Student: The target is the putative N-acetyltransferase YvbK from Alphaproteobacteria: MSVIIRRINDEDKEAVFQLLADRWAGPEMLLDGEIVDASSLPGYVAYAGNDLVGLVTLIKRESEWEILTLDSLSRWGGTGTLLLNAVVDEAKASGINRLTVRTSNDNLDAFRFYQRRGFRLERIAQGVIDAEREKKPEIPLRGDYGIEIRDEVLFARSL

The starting minibinder is: MEELARRIHRALLRAALEYMRRHGVDESILQFFQQQASQSLQPWAPPEVRLERLERIYDVFLAKGVLTPEQARQLAAELEELRRRIAR

A model of the two together, with the target as the first chain:
């Protein structure tokens, strides 16, 4: 069964909301100290038949777009890439010259995923998670692979 | 294995939502869950990393009293089963 990628529209809203609720505990995401409703953002959906199997949501800034969420429910390894390609194609057509995404320093699998797809490490906000932990001590000291969770890493792809 | 990981994720989510219904919204619990959950279900991460993420959520929820004793026991058993499946 092939996967169909298309832009999010009004008929997708319920399915998108449910995916975000099931995977993220709701559509509300914290970005730069502000609450963003990811279910109201532009982006792309991936369907296998009638099943929503992937989602990418975007923050569209003046000269760059940021990937806020990228979800793949398919055990097929290519859905995330298909969603990303759709975003890249639209960004180029819209005159956008870069695409960004953020992750924590311990998420080495995201490092591999994005770098293999043309993203480069651009900025490290060292200690930003350490500072957040002072306010929210429940943020664990160690994450993936036993790596201390300390920094936010920005990846960027020139378009 | 994907089905069990997904079931554990949803059980942790339900526990957090039930906790917040009783005690009011706890933004730190929600943000913590979201930070970890976005990573725990992504298929490109190795199974053992996904298990580690679920275990981190469980440990924090246990320490903060988010889980009832029954939820804690059931989730601990499911996490151990997932660990056994990954070790195979």
């Amino acid at each position: 069964m092939s996967v169909i990628i298309r832009r999010i529209n009004d008929e997708d809203k319920e399915a998108v909301f449910q995916l975000l609720a099931d995977r993220w505990a709701g559509p509300e995401m914290l970005l730069d100290g502000e609450i963003v409703d990811a279910s109201s953002l532009p982006g792309y959906v991936a369907y296998a038949g009638n099943d929503l199997v992937g989602l990418v949501t975007l923050i569209k800034r003046e000269s760059e777009w940021e990937i806020l969420t990228l979800d793949s429910l398919s055990r097929w390894g290519g859905t995330g890439t298909l969603l990303l390609n759709a975003v890249v194609d639209e960004a180029k057509a819209s005159g956008i010259n870069r695409l960004t995404v953020r992750t924590s320093n311990d998420n080495l699998d995201a490092f591999r995923f994005y770098q293999r797809r043309g993203f480069r490490l651009e900025r490290i906000a060292q200690g930003v998670i350490d500072a957040e932990r002072e306010k929210k001590p429940e943020i664990p000291l160690r994450g993936d692979y036993g790596i201390e969770i300390r920094d936010e890493v920005l990846f960027a792809r020139s378009l | 294995m994907e089905e069990l990981a997904r079931r554990i994720h949803r059980a942790l989510l339900r526990a957090a939502l039930e906790y917040m219904r009783r005690h009011g919204v706890d933004e730190s619990i929600l943000q913590f869950f979201q930070q970890q959950a976005s990573q725990s279900l992504q298929p490109w991460a190795p199974p053992e990393v996904r298990l580690e993420r679920l275990e981190r959520i469980y440990d924090v929820f246990l320490a903060k009293g988010v889980l009832t004793p029954e939820q804690a026991r059931q989730l601990a058993a499911e996490l151990e089963e997932l660990r056994r499946r990954i070790a195979r």

Where do they meet?

Tutor: The binder's first two helices cover target Asp22 to Ala25, and the second also reaches the target loop from Lys136 to Pro140. A binder loop sets Trp44 against target Leu70, Asp109 and Phe113, while the third helix pairs Arg53 and Arg56 with target Asp144. All structures and outcomes here are inferred from computer predictions, not measured.

Student: Is the mutant with arginine 6 to tyrosine, serine 28 to glycine and serine 38 to alanine an improvement or a regression?

Tutor: A predicted improvement, so it becomes the incumbent, the design we build on. In the first helix, Tyr6 rests against target Arg23, whereas arginine only grazed target Leu73. In the second, Gly28 gives up a hydrogen bond to target Glu138, and Ala38 keeps serine's contact with target Trp24. The aromatic packing may help, but no change is isolated.

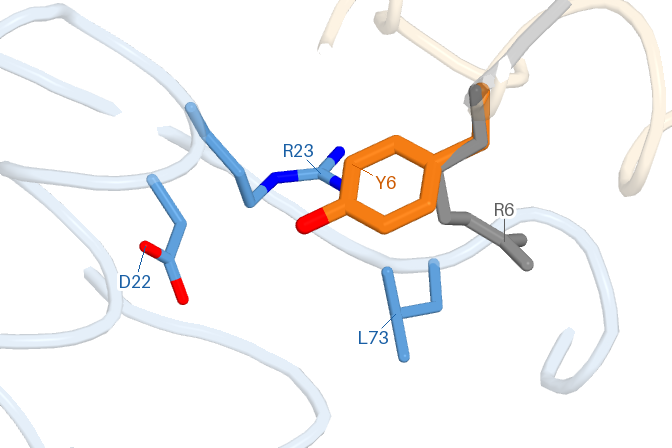
Arginine 6 to tyrosine near target Asp22, Arg23 and Leu73, with the old side chain gray, the new orange and target residues blue. In every panel, a dashed line is a polar contact in that particular model; the discussion ignores those that don't recur across predictions.

Student: I'm tempted to drop alanine 5 to isoleucine, methionine 20 to arginine and phenylalanine 32 to threonine. Would I miss a better binder?

Tutor: Yes, keep this mutant as the incumbent; predicted binding is far better. Arg20 hydrogen-bonds to the backbone of target Ala25, where methionine had no lasting contact. Thr32 retains phenylalanine's packing against target Pro140 but not Glu138, and position 5 stays off the interface. Binder Glu27 also gains a salt bridge to target Lys136, so the benefit may be partly indirect.

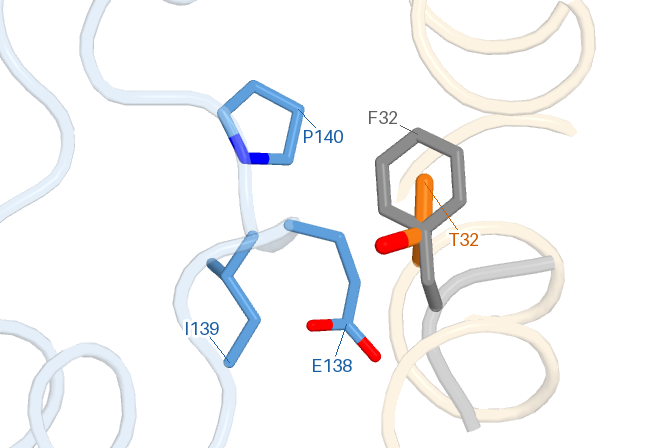
Phenylalanine 32 to threonine beside target Glu138, Ile139 and Pro140.

Student: Summarise the consequence of glycine 28 to histidine, threonine 32 to methionine and tryptophan 44 to leucine.

Tutor: Greatly reduced predicted binding. His28 leans on target Lys136 and Glu138, and Met32 still meets Pro140. Leu44 keeps target Phe113 but loses tryptophan's packing against Asp109 and Ala110, suggesting that leucine is too small for this patch.

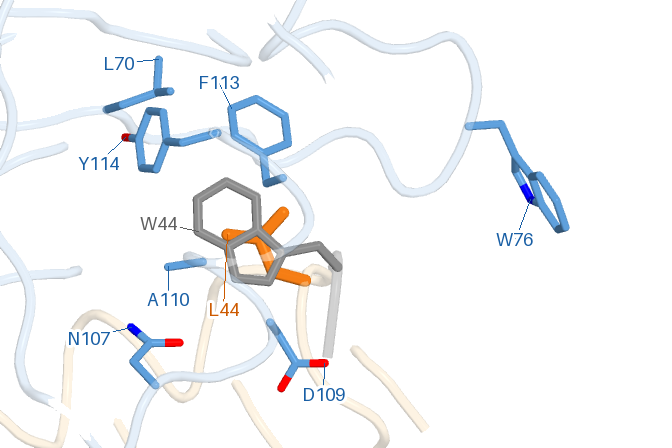
Tryptophan 44 to leucine near target Asp109, Ala110 and Phe113.

Student: Characterise the effect of arginine 20 to tyrosine, glutamate 27 to aspartate and glutamine 31 to valine.

Tutor: Very unfavourable: modelled binding suffers. Tyr20 loses the bond to target Ala25, the shorter Asp27 loses the salt bridge to target Lys136, and Val31 cannot make glutamine's hydrogen bonds to target Glu132 and Lys136. Any of these polar losses could matter.

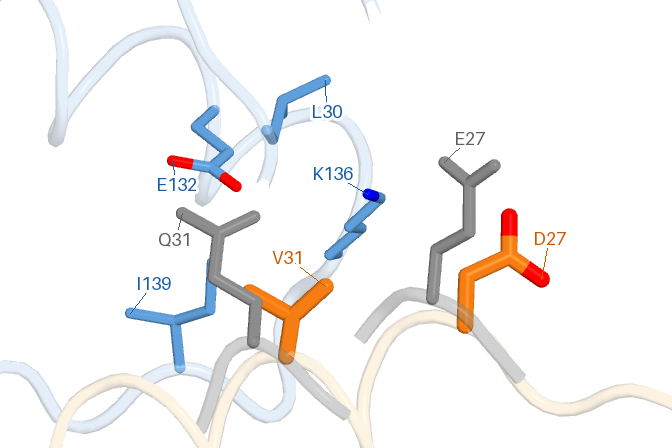
Glutamine 31 to valine and glutamate 27 to aspartate near target Leu30, Glu132 and Lys136.

Student: Can you tell me whether glycine 28 to tryptophan, tryptophan 44 to glycine and valine 60 to asparagine damage the interface?

Tutor: Yes, binding is expected to suffer badly. The mutant cannot be placed reliably, so its contacts are unknown. Glycine removes the ring that covered target Phe113, and asparagine puts a polar group where valine met target Glu138 and Pro140.

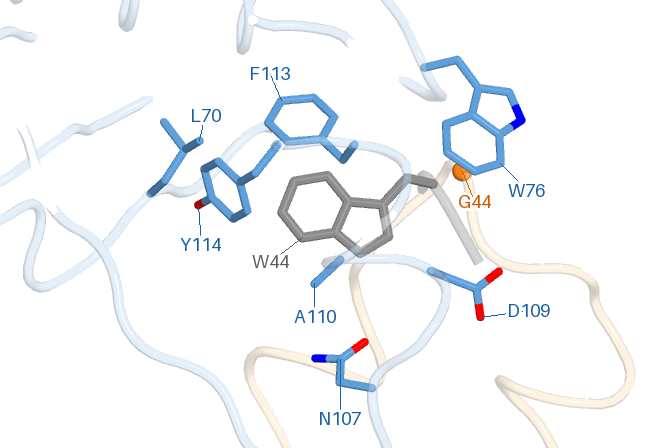
Tryptophan 44 to glycine, overlaid on the incumbent's pose, near target Asp109 and Phe113.

Student: Is glutamate 27 to leucine, with phenylalanine 33 to tyrosine and leucine 41 to methionine, an improvement or a regression?

Tutor: A large predicted regression, with no dependable structure to explain it. In the incumbent, these second-helix residues all touch the target: Glu27 pairs with its Lys136, Phe33 lies against its Trp24 and Ala25, and Leu41 against its Arg23.

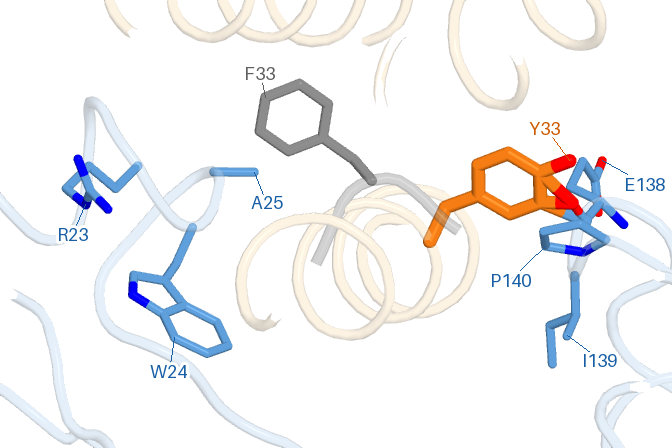
Phenylalanine 33 to tyrosine near target Trp24 and Ala25.

Student: Would dropping arginine 20 to glutamine, leucine 41 to isoleucine and alanine 45 to proline mean missing a better binder?

Tutor: No, drop it; predicted binding declines. Ile41 trades target Arg23 for Leu70, Phe113 and Tyr114, and Pro45 keeps alanine's contact with target Asp109. However, Gln20 loses the bond to target Ala25, and binder Trp44 its backbone bond to target Arg112, perhaps outweighing the new hydrophobic packing.

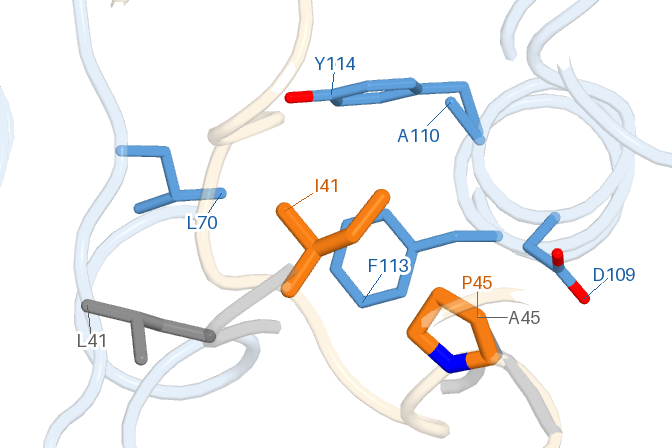
Leucine 41 to isoleucine and alanine 45 to proline near target Leu70, Asp109 and Phe113, with the old binder overlaid on the new pose.

Student: Sum up alanine 45 to glutamate, arginine 53 to glutamine and arginine 56 to proline.

Tutor: Sharply reduced computed binding, and the binder shifts. Both arginine salt bridges to target Asp144 vanish, while Glu45 leaves target Asp109 and brings its negative charge near Asp144. That probably suits this acidic patch poorly, and proline may also distort the third helix.

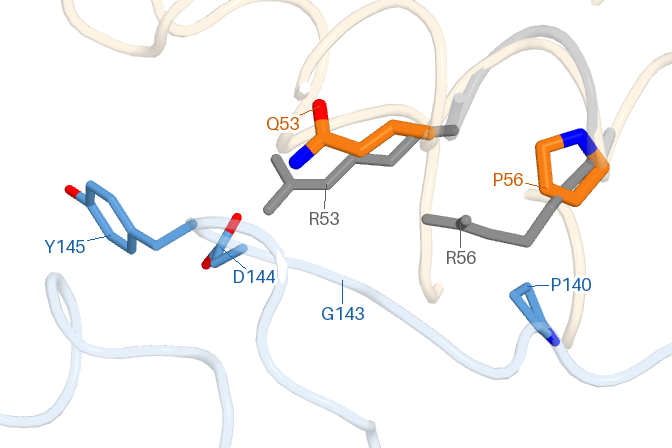
Arginine 56 to proline and arginine 53 to glutamine near target Gly143 and Asp144, with the old binder overlaid on the new pose.

Student: How would you characterise aspartate 26 to leucine, leucine 41 to histidine and alanine 45 to lysine?

Tutor: Strongly unfavourable for predicted binding. The local contacts don't explain it: Leu26 removes a repulsion with target Glu138, His41 still meets target Arg23, and Lys45 adds salt bridges to target Asp109 and Asp144. Elsewhere, binder Arg20 loses its bond to target Ala25, and binder Glu27 and Leu30 leave target Leu30.

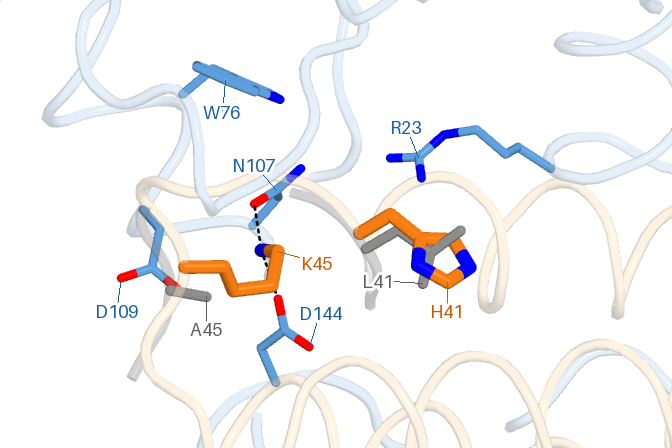
Alanine 45 to lysine and leucine 41 to histidine near target Arg23, Asp109 and Asp144.

Student: Do glycine 28 to histidine, phenylalanine 33 to leucine and proline 43 to glutamine damage the interface?

Tutor: Yes, modelled binding suffers greatly, and the pose moves. His28 adds packing along target Lys136, Glu138 and Ile139, and Gln43 gains a hydrogen bond to target Ser72. But Leu33 hardly reaches target Trp24 and Ala25, which phenylalanine covered, and losing proline may loosen the binder's loop.

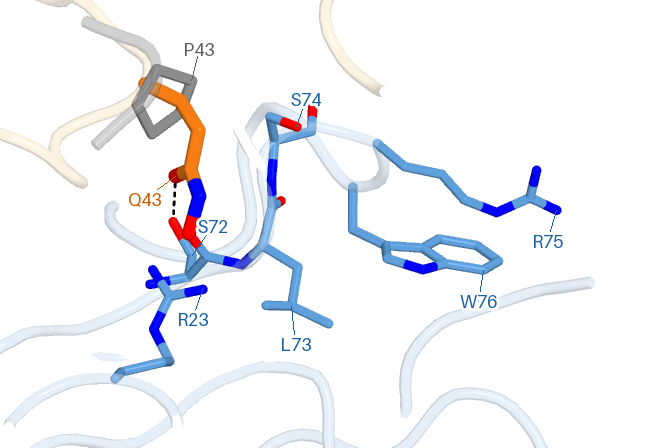
Proline 43 to glutamine near target Ser72 and Ser74.

Student: Improvement or regression: glutamine 31 to leucine, proline 43 to glutamine and arginine 56 to histidine?

Tutor: A steep predicted regression, with the binder's placement left uncertain. On chemistry alone, leucine cannot keep glutamine's hydrogen bonds to target Glu132 and Lys136, and the shorter, mostly neutral histidine is a doubtful substitute for arginine at target Asp144.

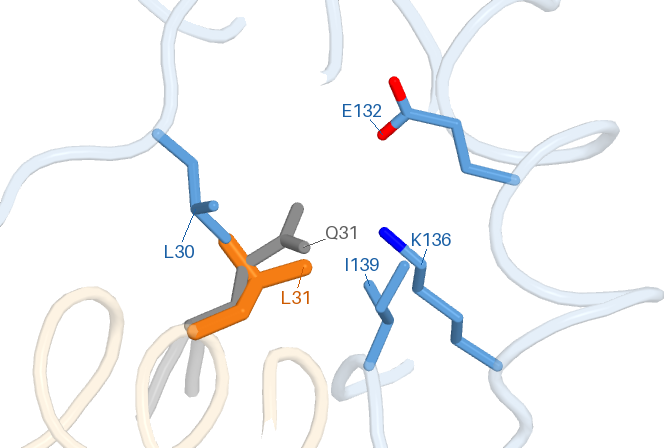
Glutamine 31 to leucine near target Glu132, Lys136 and Ile139.

Student: If I discard aspartate 26 to lysine, glutamine 31 to lysine and tryptophan 44 to methionine, do I lose a better binder?

Tutor: No, expected binding falls a long way. Lys26 ends the repulsion with target Glu138 but finds no partner. Lys31 forms a salt bridge with target Glu132 while losing the bond to Lys136. Met44 merely brushes target Asp109, so the missing tryptophan packing is again a suspect.

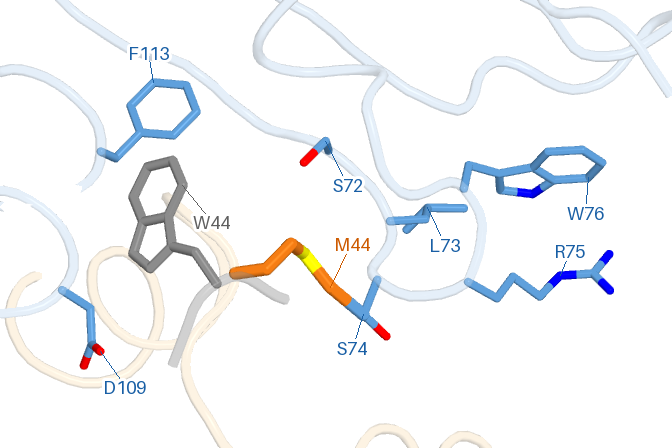
Tryptophan 44 to methionine near target Trp76, Asp109 and Phe113.

Student: Summarise what follows from aspartate 26 to serine, glycine 28 to lysine and valine 49 to isoleucine.

Tutor: Much weaker predicted binding. Ser26 makes no stable contact, Lys28 settles against target Glu138, and Ile49 meets target Asp144 and Tyr145 as valine did. Binder Glu27 loses its packing against target Leu30 and its salt bridge to Lys136, possibly because a side chain at neighbouring position 28 disturbs the fit.

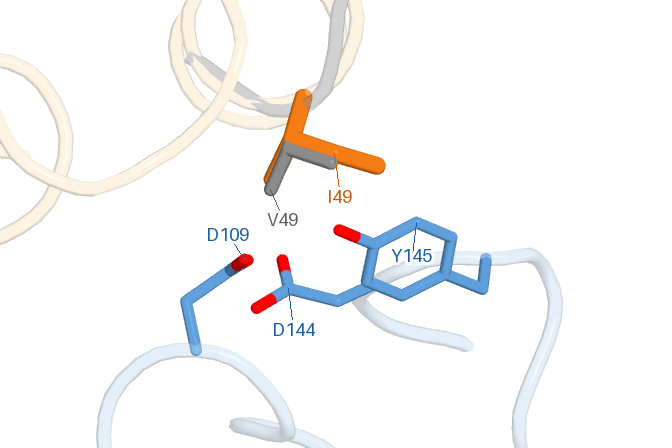
Valine 49 to isoleucine near target Asp109, Asp144 and Tyr145.

Student: Characterise glutamine 31 to glutamate, proline 46 to threonine and arginine 53 to lysine.

Tutor: Highly unfavourable for computed binding, and no trustworthy pose emerges. Glutamate might be repelled by target Glu132, which glutamine bonded to, and lysine might not span target Asn107 and Asp144 as arginine did. Binder Pro46 made little contact but may shape its loop.

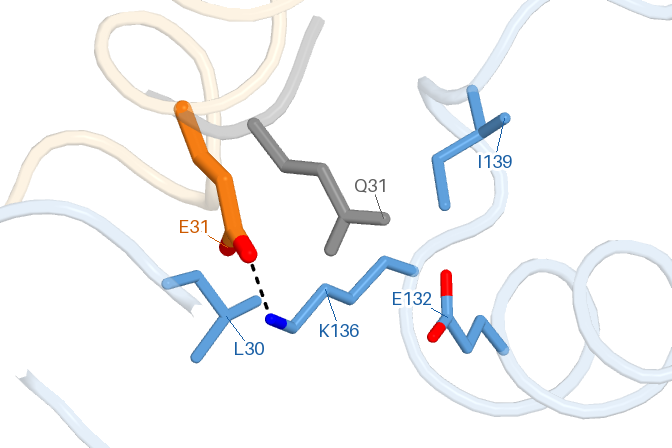
Glutamine 31 to glutamate near target Glu132 and Lys136.

Student: Could you tell me whether aspartate 26 to asparagine, isoleucine 29 to leucine and serine 40 to alanine damage the interface?

Tutor: No, they are predicted to benefit binding, and this mutant becomes the incumbent. In the loop before the second helix, Asn26 turns a repulsion with target Glu138 into a hydrogen bond. Leu29 packs against that same glutamate, which isoleucine scarcely reached, while position 40 stays out of contact. Leucine, lysine and serine at 26 also removed the repulsion, so the new bond may matter, though each had different companion changes.

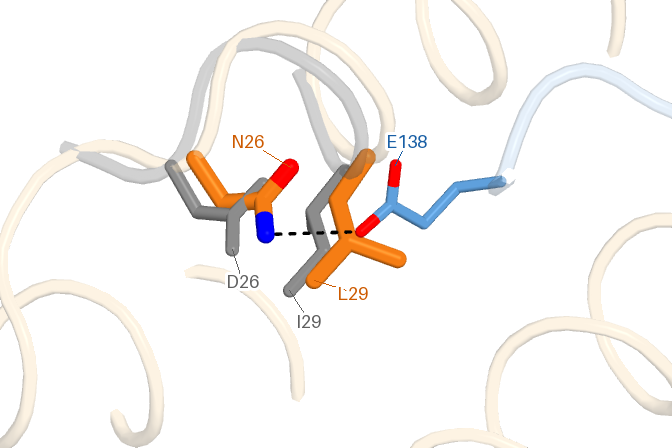
Aspartate 26 to asparagine and isoleucine 29 to leucine beside target Glu138.

Student: Is alanine 16 to phenylalanine, with glutamate 52 to glycine and lysine 64 to arginine, an improvement or a regression?

Tutor: A modelled improvement, making it the incumbent. Phe16 reaches from the first helix to target Ala25, which alanine did not. Gly52 gives up a hydrogen bond to target Tyr145 but removes a negative charge beside Asp144. Arg64 exchanges lysine's salt bridge with target Glu138 for a bond to the backbone of Pro137, packing against both. Added packing and reduced repulsion may each contribute.

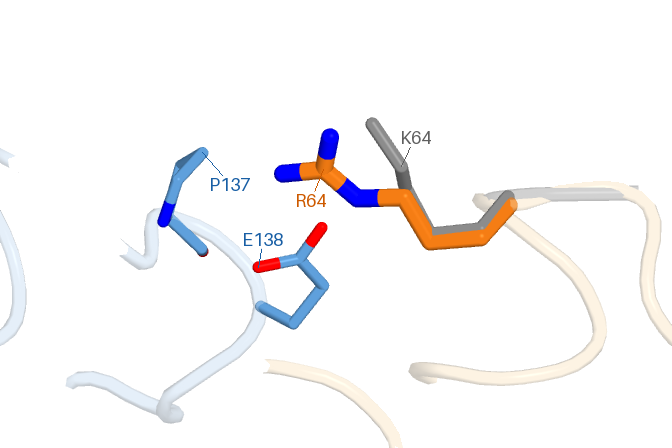
Lysine 64 to arginine beside target Pro137 and Glu138.

Student: I'm tempted to drop glutamate 2 to glutamine, phenylalanine 33 to lysine and leucine 41 to proline. Would I miss a better binder?

Tutor: No, predicted binding drops steeply, and the new contacts cannot be read with confidence. Glu2 had bonded to target Ser74. Lysine puts a charge where a ring met target Trp24, and proline may disrupt the second helix where leucine met target Arg23.

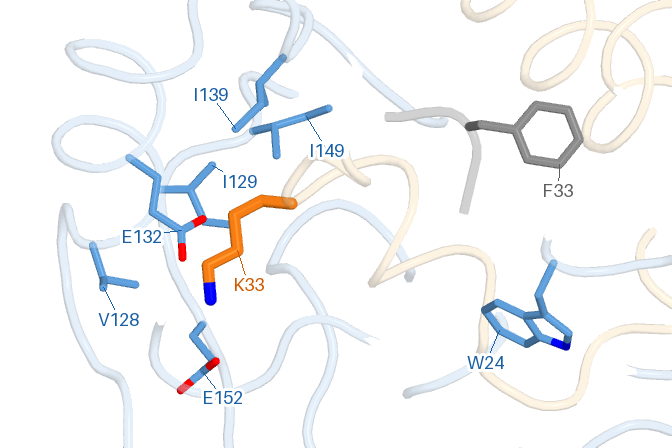
Phenylalanine 33 to lysine, overlaid on the incumbent's pose, near target Trp24 and Ile139.

Student: Summarise the effect of glutamate 2 to isoleucine, arginine 20 to lysine and arginine 56 to leucine.

Tutor: Greatly reduced modelled binding. Ile2 cannot hydrogen-bond to target Ser74, Lys20 only skims target Ala25, and Leu56 loses both the bond to target Gly143 and the salt bridge to Asp144. Positive charge alone does not seem to preserve Arg20's hydrogen bond.

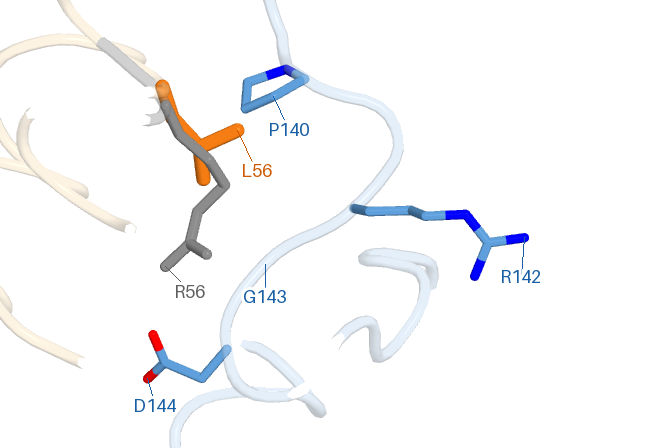
Arginine 56 to leucine near target Pro140, Gly143 and Asp144.

Student: Which design is best overall?

Tutor: The incumbent, predicted to bind far better than the start. It carries forward Tyr6, Gly28 and Ala38; Ile5, Arg20 and Thr32; Asn26, Leu29 and Ala40; and Phe16, Gly52 and Arg64.

Its sequence is: MEELIYRIHRALLRAFLEYRRRHGVNEGLLQTFQQQAAQALQPWAPPEVRLGRLERIYDVFLARGVLTPEQARQLAAELEELRRRIAR

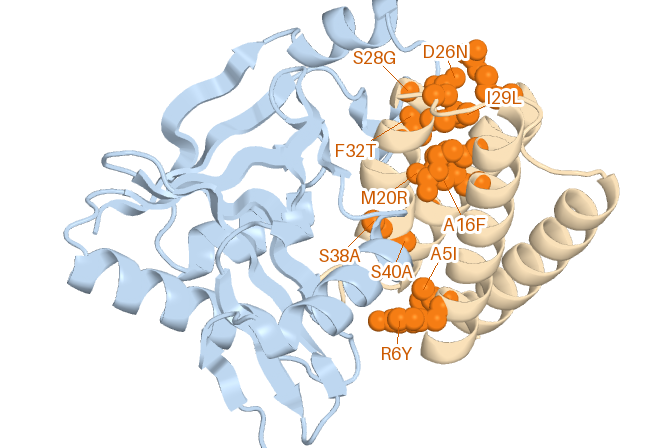
The final complex, with the target pale blue, the binder pale orange and side chains that differ from the start as orange spheres.

Student: What does this target want from a binder?

Tutor: Because the changes come in groups, individual roles are inferences. The predictions favour aromatic side chains at binder positions 6, 16 and 33 along target Arg23 to Ala25, and Trp44 against target Leu70, Asp109 and Phe113. They favour arginines at 53 and 56 for target Asp144, and at 20 and 64 for the target's backbone. Neutral amides suit 26 and 31, bonding to target Glu138 and to Glu132 and Lys136 respectively, with binder Leu29 and Thr32 also engaging Glu138.

They argue against shrinking Trp44, replacing Gln31 or Phe33, adding bulk at Gly28, putting proline into the interface helices, or placing acidic side chains beside target Glu138 and Asp144. Even new salt bridges can accompany weaker predicted binding when established contacts are lost.